Substitutions in a minibinder against an RNase A-like domain-containing protein

The target was an RNase A-like domain-containing protein from Geobacillus stearothermophilus, possibly a single domain of it.

Target sequence: MAKHVAQTDNDLIKRANGKEKSDATSYTNKNTAISVIDKTIKQNAEDIANWLLNTDIDTKTLLYTSKESIGKGVYRGEKNVHRDIRQAVTVLKRDPSAKEGFIILTSFPVLKWRGK

Starting binder sequence: SPARDARLARAAIAVIEDYARNPEQDPLDVIRRVGEYLEDIESLAVEADVLSDLLSVILKFVPEGDPRYDDVMDRFEDLVAATVNNHAERVARQ

Co-folded model of the target and the binder:
């Protein structure tokens, strides 16, 4: 999760051009990440409740689309920083000790698909 | 079609179940193989369910603290990103 929050442009460029050359993304800051996660959970409240009550699956993957930019990213092998990212993913993990029955395993902005 | 999505999801789940029975397999290869089925599924809800099942099973054998955990999570996150983007691209073309 830390690698996806408040990262600098250089952090993202290094990650996108590292050994594995994966796309690299970051939420603008911690407040944006918290807001997106909170909205994602509220938007999916019924699915989360069903997941907790009616399944024994350990994790739940949730999607979110924002009307405004929530972060930035660098496509693998590139140096240009894209600053208008509006999609995010949050993964919950079942945790009976948590007040809500789960914790946030990871959450990150998703770069738009480039097509072919 | 929903029927085609159900067949593809069942095939992806079969890969996940085989990994659960034979966990000596490379979890990164399991992620890649499941991803191949996800490329053809149309329903994002079905894809999300498969992704949830996938990660749930992998973490039983590669939990936090395992030296492979970071690589597994990186590949899983890449797969989720690809899945979301494939769906968005499909919707945009319609």
């Amino acid at each position: 999760m830390a690698k996806h929050v408040a990262q600098t442009d250089n952090d993202l460029i290094k990650r996108a051009n590292g050994k594995e050359k994966s796309d690299a993304t970051s939420y603008t800051n911690k407040n944006t990440a918290i807001s997106v996660i909170d909205k994602t959970i509220k938007q999916n409240a019924e699915d989360i409740a069903n997941w907790l009550l009616n399944t024994d699956i350990d994790t739940k993957t949730l999607l979110y689309t924002s009307k405004e930019s929530i972060g930035k990213g660098v496509y693998r092998g590139e140096k240009n920083v894209h600053r208008d990212i509006r999609q995010a993913v949050t993964v919950l993990k079942r945790d009976p000790s948590a007040k809500e029955g789960f914790i946030i395993l990871t959450s990150f902005p998703v770069l738009k698909w480039r097509g072919k | 079609s929903p029927a085609r999505d159900a067949r593809l999801a069942r095939a992806a789940i079969a890969v996940i179940e085989d990994y659960a029975r034979n966990p000596e397999q490379d979890p990164l290869d399991v992620i890649r193989r499941v991803g191949e089925y996800l490329e053809d599924i149309e329903s994002l809800a079905v894809e999300a369910d498969v992704l949830s099942d996938l990660l749930s099973v992998i973490l039983k054998f590669v939990p936090e603290g395992d030296p492979r955990y970071d690589d597994v999570m990186d590949r899983f996150e890449d797969l989720v990103a690809a899945t979301v983007n494939n769906h968005a691209e499909r919707v945009a073309r319609q």

All structures and binding outcomes here were predicted by computation, not measured.

1. The complex with the binder bearing N85F was predicted to be looser than with the parent sequence, here the starting binder. N85, on helix 4, had hydrogen-bonded to the backbone of target L111 and W113 and packed against K112 and W113. Phenylalanine cannot form those side-chain bonds, which may explain why no reliable pose emerged.

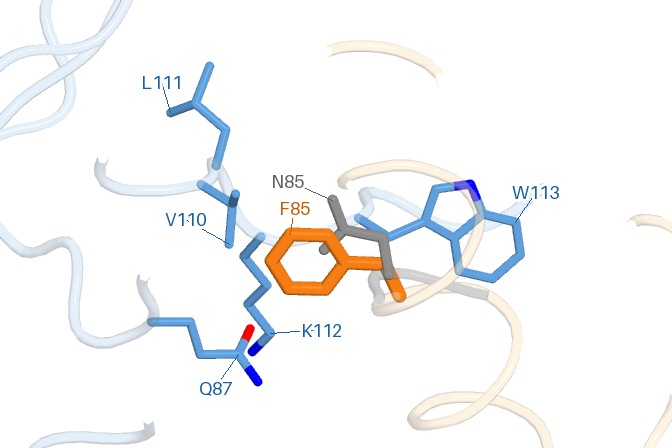
N85F near target L111, K112 and W113, with the old side chain gray, the new one orange and target residues blue. These views use one predicted model apiece and draw its polar contacts as dashes; some don't hold up in repeat predictions, and the text doesn't count them.

2. The predicted change in binding for L51K/L55K/E77R was a large decrease. On helix 3, L51 had grazed target T61 and L55 had rested against T59. On helix 4, E77 had hydrogen-bonded to target H4 and T106 and packed against F108. Positive charges replaced all three, and without a dependable pose their separate effects were unclear.

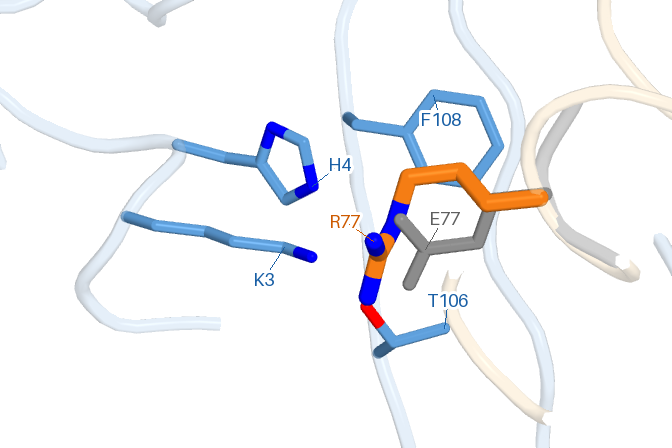
E77R, overlaid on the earlier design's pose, near target H4, T106 and F108.

3. Relative to the parent sequence, E77K was predicted to disfavor complex formation. No trustworthy pose was found. Lysine cannot accept hydrogen bonds as glutamate does, so the acid's bonds to target H4 and T106 probably mattered.

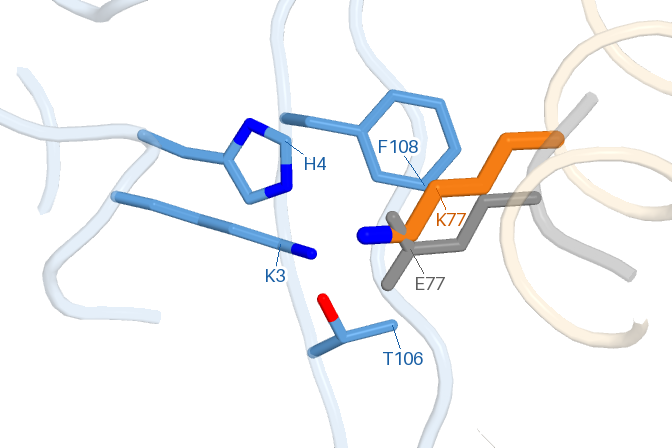
E77K near target H4, T106 and F108.

4. For L55F/L59V/D78A, predicted affinity was much lower than for the parent sequence. L55 had packed against target T59, binder L59 on helix 3 had brushed T59 and L105, and D78 on helix 4 had hydrogen-bonded to S22. The design reshaped two hydrophobic side chains and removed a polar one, but its placement was too uncertain to single out a cause.

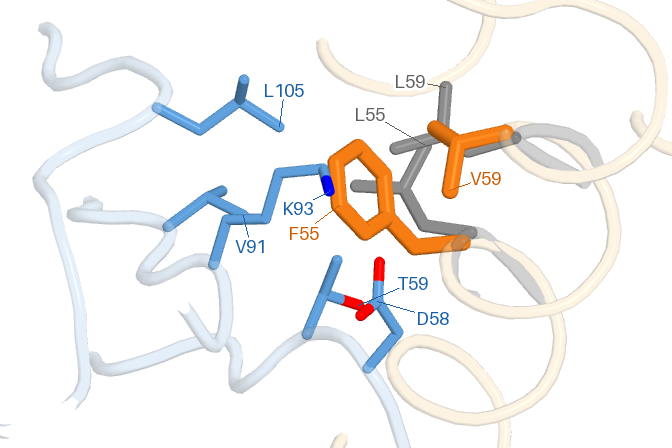
L55F and L59V, overlaid on the earlier design's pose, near target T59, K93 and L105.

5. With R75Q, the modelled complex held about as well as before. Neither side chain made lasting contact with the target from this helix 4 position, so the charge appeared dispensable. The parent sequence was kept.

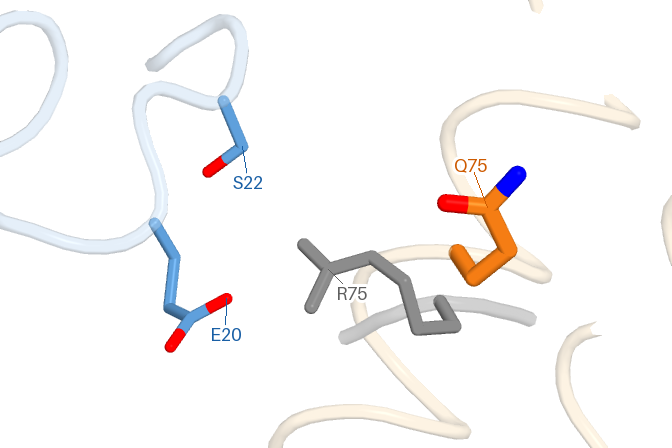
R75Q near target E20 and S22.

6. The S52D design's engagement with the target was predicted to intensify greatly. S52, on helix 3, had made a backbone hydrogen bond to target T59 and bonded to the backbone of T61. Aspartate kept both, added another hydrogen bond to T61 and packed along T59, K60 and T61, suggesting that a short carboxylate suited this strand. Elsewhere, binder V80 gained packing on target F108, D74 moved away from the like charge of E20, and D49 lost its salt bridge to K60. This design became the parent sequence.

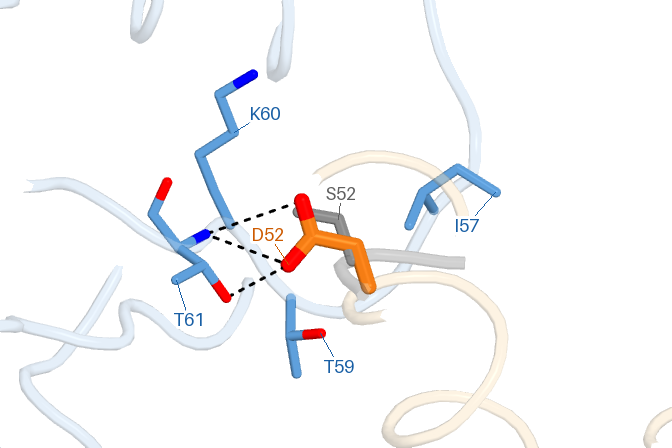
S52D near target T59, K60 and T61.

7. The complex bearing D52E was predicted to be far looser than with the parent sequence, and no reliable pose emerged. Glutamate kept the charge but added a methylene, probably carrying the carboxylate past the spot where aspartate bonded to target T61.

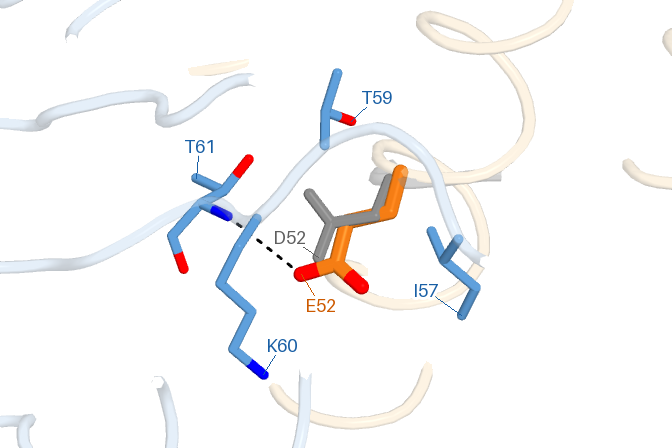
D52E near target T59, K60 and T61.

8. The predicted change in binding for D78E/V84I was a large increase. On helix 4, E78 still packed against target S22 but lost the aspartate's hydrogen bond to it and a salt bridge to target R76. I84 lay against target L63, as valine had. The larger hydrophobic side chain may have fitted better, but the contacts did not explain the gain. Both substitutions were carried forward.

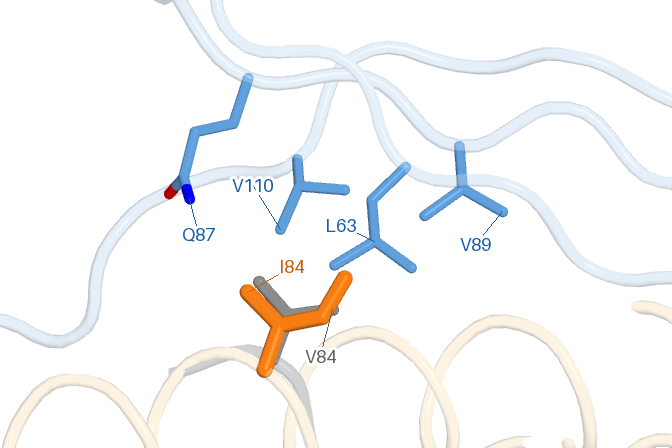
V84I near target L63, Q87, V89 and V110.

9. Relative to the parent sequence, D52S was predicted to strongly disfavor complex formation. Serine kept the backbone-mediated bonds to target T59 and T61 but lost the extra T61 bond and the packing along the strand. Binder L44 regained target L63 and D49 regained its K60 salt bridge, while D74 again neared E20. The recovered contacts apparently could not replace those of aspartate.

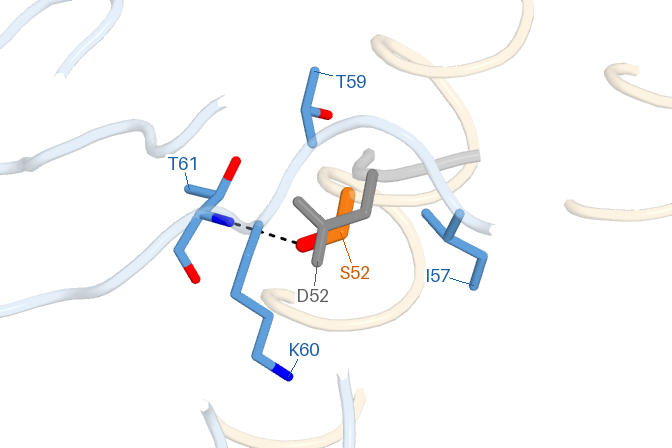
D52S near target T59, K60 and T61.

10. For D71E, predicted affinity was similar to that of the parent sequence. The longer side chain on helix 4 packed against target E20 but still placed two negative charges together, perhaps offsetting any benefit. It was not retained.

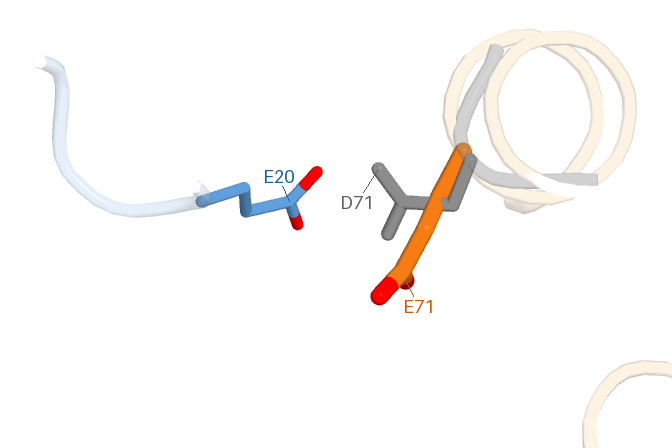
D71E near target E20.

11. With L55V/E64G/E77D, the modelled complex weakened sharply and had no dependable pose. L55 had packed against target T59, and E64, in a binder loop, had grazed L105. Aspartate at 77 kept the charge but may have been too short to reach target H4 and T106, although the other two truncations could equally have been responsible.

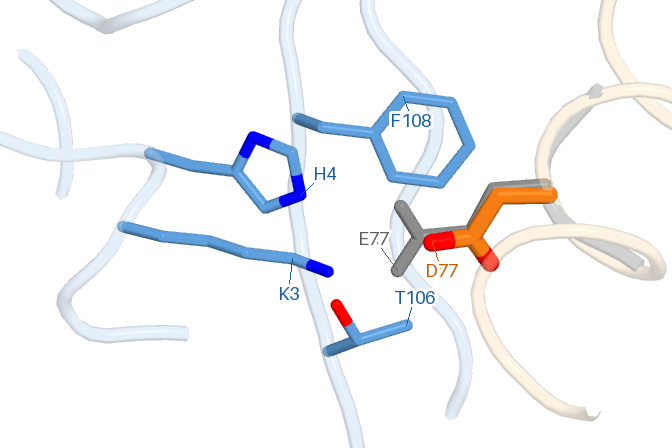
E77D, overlaid on the earlier design's pose, near target H4, T106 and F108.

12. The A48F/A81S/A88N design's engagement with the target was predicted to intensify. A48 on helix 3 and A88 on helix 4 had made no lasting contacts. F48 now lay across target T61, L62 and L63, and N88 hydrogen-bonded to Q87. On helix 4, S81 brushed target F108 as well as V110, and I84 gained packing on V110. The ring's cover of a partly hydrophobic strand and the new polar bond were both plausible contributors. This design became the parent sequence.

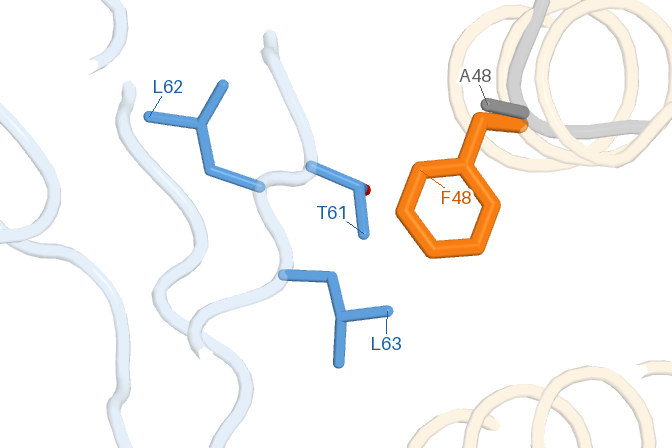
A48F near target T61, L62 and L63.

13. The complex bearing E78T/S81F/N85W was predicted to be far looser than with the parent sequence. T78 hydrogen-bonded to target S22, and F81 packed against D23, T25, F108 and V110. W85, however, kept only K112, losing the backbone bonds to L111 and W113. Binder N86 also lost its packing on target W113, and N88 its bond to Q87. The two large rings may have pried this end of helix 4 from its polar partners.

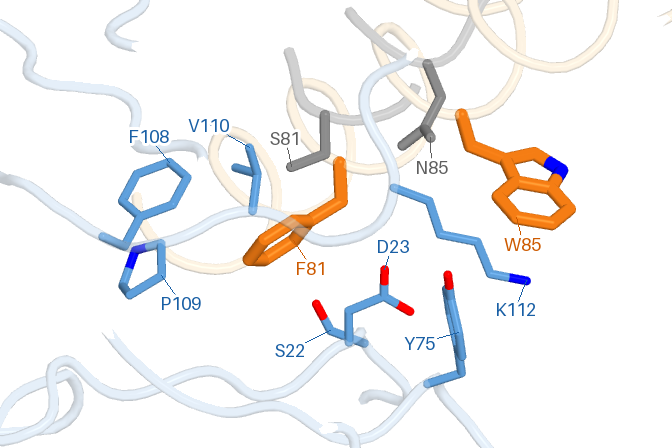
N85W and S81F near target D23, F108, V110 and K112.

14. The predicted change in binding for F76Y was negligible. On helix 4, phenylalanine had skimmed target T61 and V91, whereas tyrosine skimmed only T61 and its hydroxyl found no target partner. Binder L59 gained packing on target K93 while M73 lost L105. The parent sequence stood.

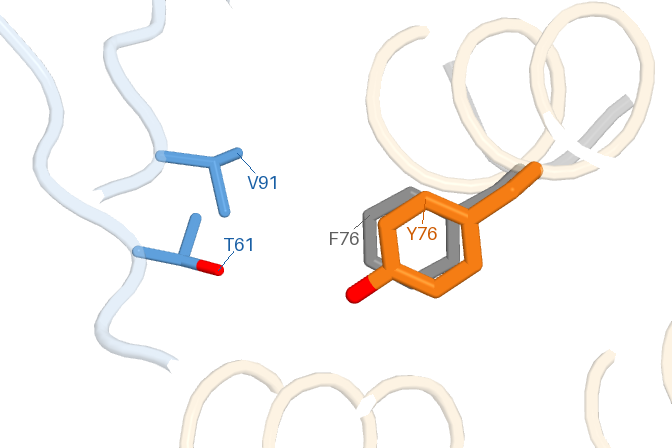
F76Y near target T61 and V91.

15. Relative to the parent sequence, E78K/I84V was predicted to leave complex formation essentially unaffected. K78 gave up a faint contact with target S22, and V84 packed against L63 and V110 as isoleucine had. Neither substitution from design 8 thus seemed essential in this later background, and neither new one was kept.

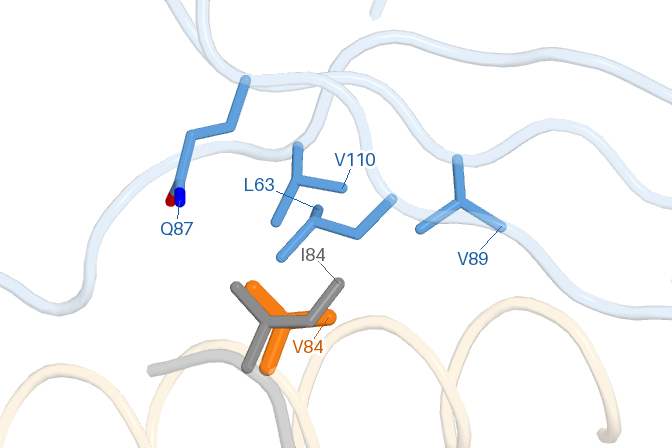
I84V near target L63 and V110.

16. For L55M/D71L/N85D, predicted affinity was similar to that of the parent sequence. M55 reached target L105 as well as T59, and L71 packed against E20 without charge repulsion. D85 kept its packing and the bond to the target W113 backbone but lost the one to L111, plausibly because aspartate cannot donate a hydrogen bond. Binder L59 gained target K93 and D74 bonded to S22, while N86 lost W113. Gains and losses may have cancelled, and the design was not retained.

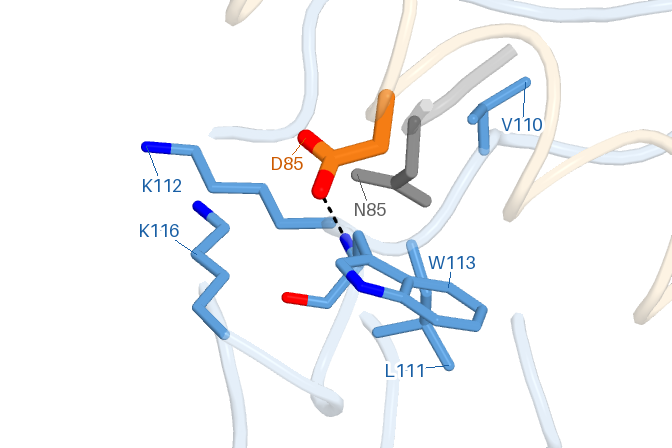
N85D near target L111, K112 and W113.

17. With E89W, the modelled complex held about as well as before. This helix 4 position traded packing on target W113 for packing on K116, so the large ring brought no evident advantage and was not kept.

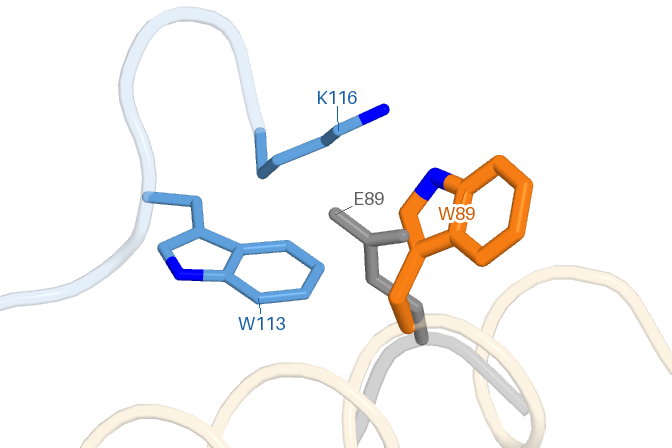
E89W near target W113 and K116.

18. The L59E/Y69K/S81L design's engagement with the target was predicted to fade sharply, with no trustworthy pose. Binder L59 had brushed target T59, K93 and L105, Y69 on helix 4 had brushed L105, and S81 had brushed F108 and V110. New charges beside hydrophobic L105 or crowding at 81 could each have been responsible.

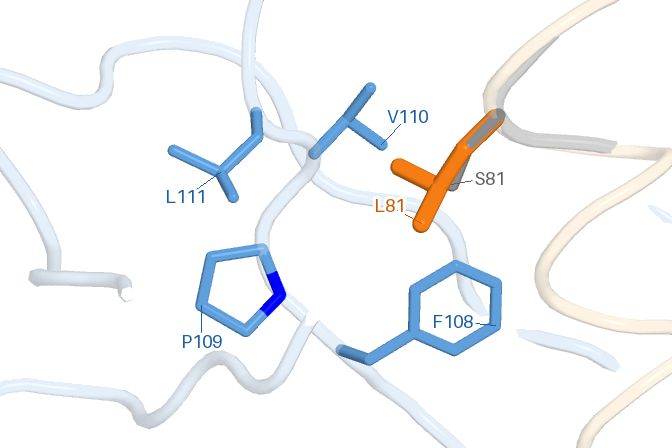
S81L, overlaid on the earlier design's pose, near target F108 and V110.

19. The complex bearing S81A was predicted to be about as tight as with the parent sequence. Alanine lost the faint contact with target F108 and still grazed V110. The hydroxyl appeared unnecessary, suggesting that the gain in design 12 came from F48, N88 or both. The parent sequence was kept.

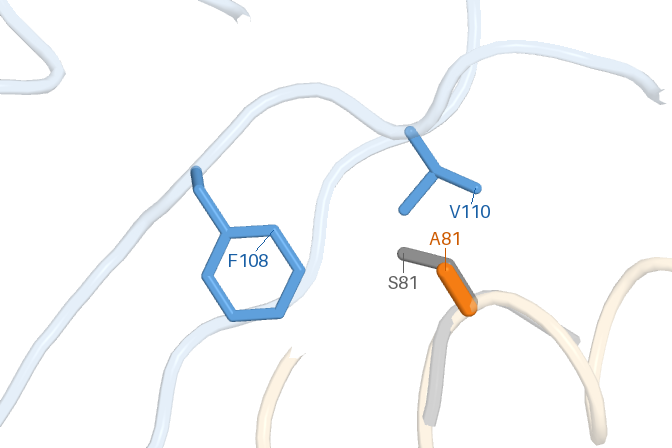
S81A near target F108 and V110.

The best overall was design 12, carrying A48F/S52D/D78E/A81S/V84I/A88N. It was predicted to bind far better than the starting binder, with a confidently modelled interface.

Final binder sequence: SPARDARLARAAIAVIEDYARNPEQDPLDVIRRVGEYLEDIESLAVEFDVLDDLLSVILKFVPEGDPRYDDVMDRFEELVSATINNHNERVARQ

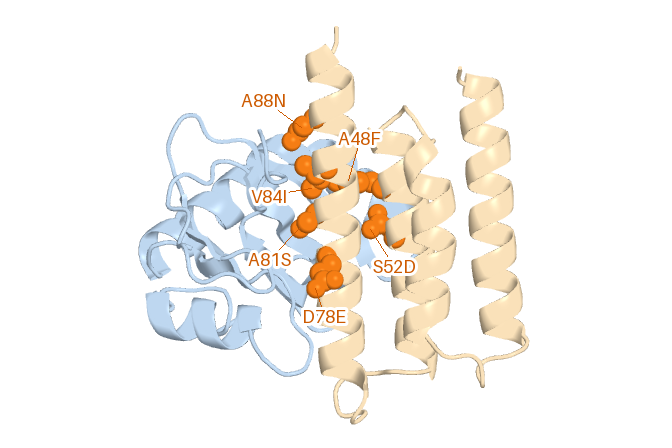
The final complex, with the target pale blue, the binder pale orange and side chains that differ from the start as orange spheres.

The predictions favored a binder that set short or precisely placed polar groups among hydrophobic contacts on helices 3 and 4. The clearest preference was for aspartate at binder position 52, against target T59 to T61, where both serine and glutamate fared far worse. Glutamate was favored at 77, bonding to target H4 and T106, and asparagine at 85, bonding to the backbone of L111 and W113. Aspartate at 85 was tolerated in one combination.

Around these anchors, the favored design placed phenylalanine at 48 over target T61 to L63, leucine at 55 on T59, valine at 80 on V89 and F108, and isoleucine at 84 on L63 and V110. Methionine at 55 and valine at 84 were tolerated alongside other substitutions. Asparagine at 88 supplied a bond to target Q87, and either serine or alanine suited 81. The substitutions tried alone at 71, 75, 76 and 89 made little difference.

The predictions argued against a positive charge at 77 and aromatic rings at 85. Bulk at 81, a shorter acid at 77, lysine, phenylalanine or valine at 55, and new charges beside target L105 also warranted caution, although each was tried only in combination.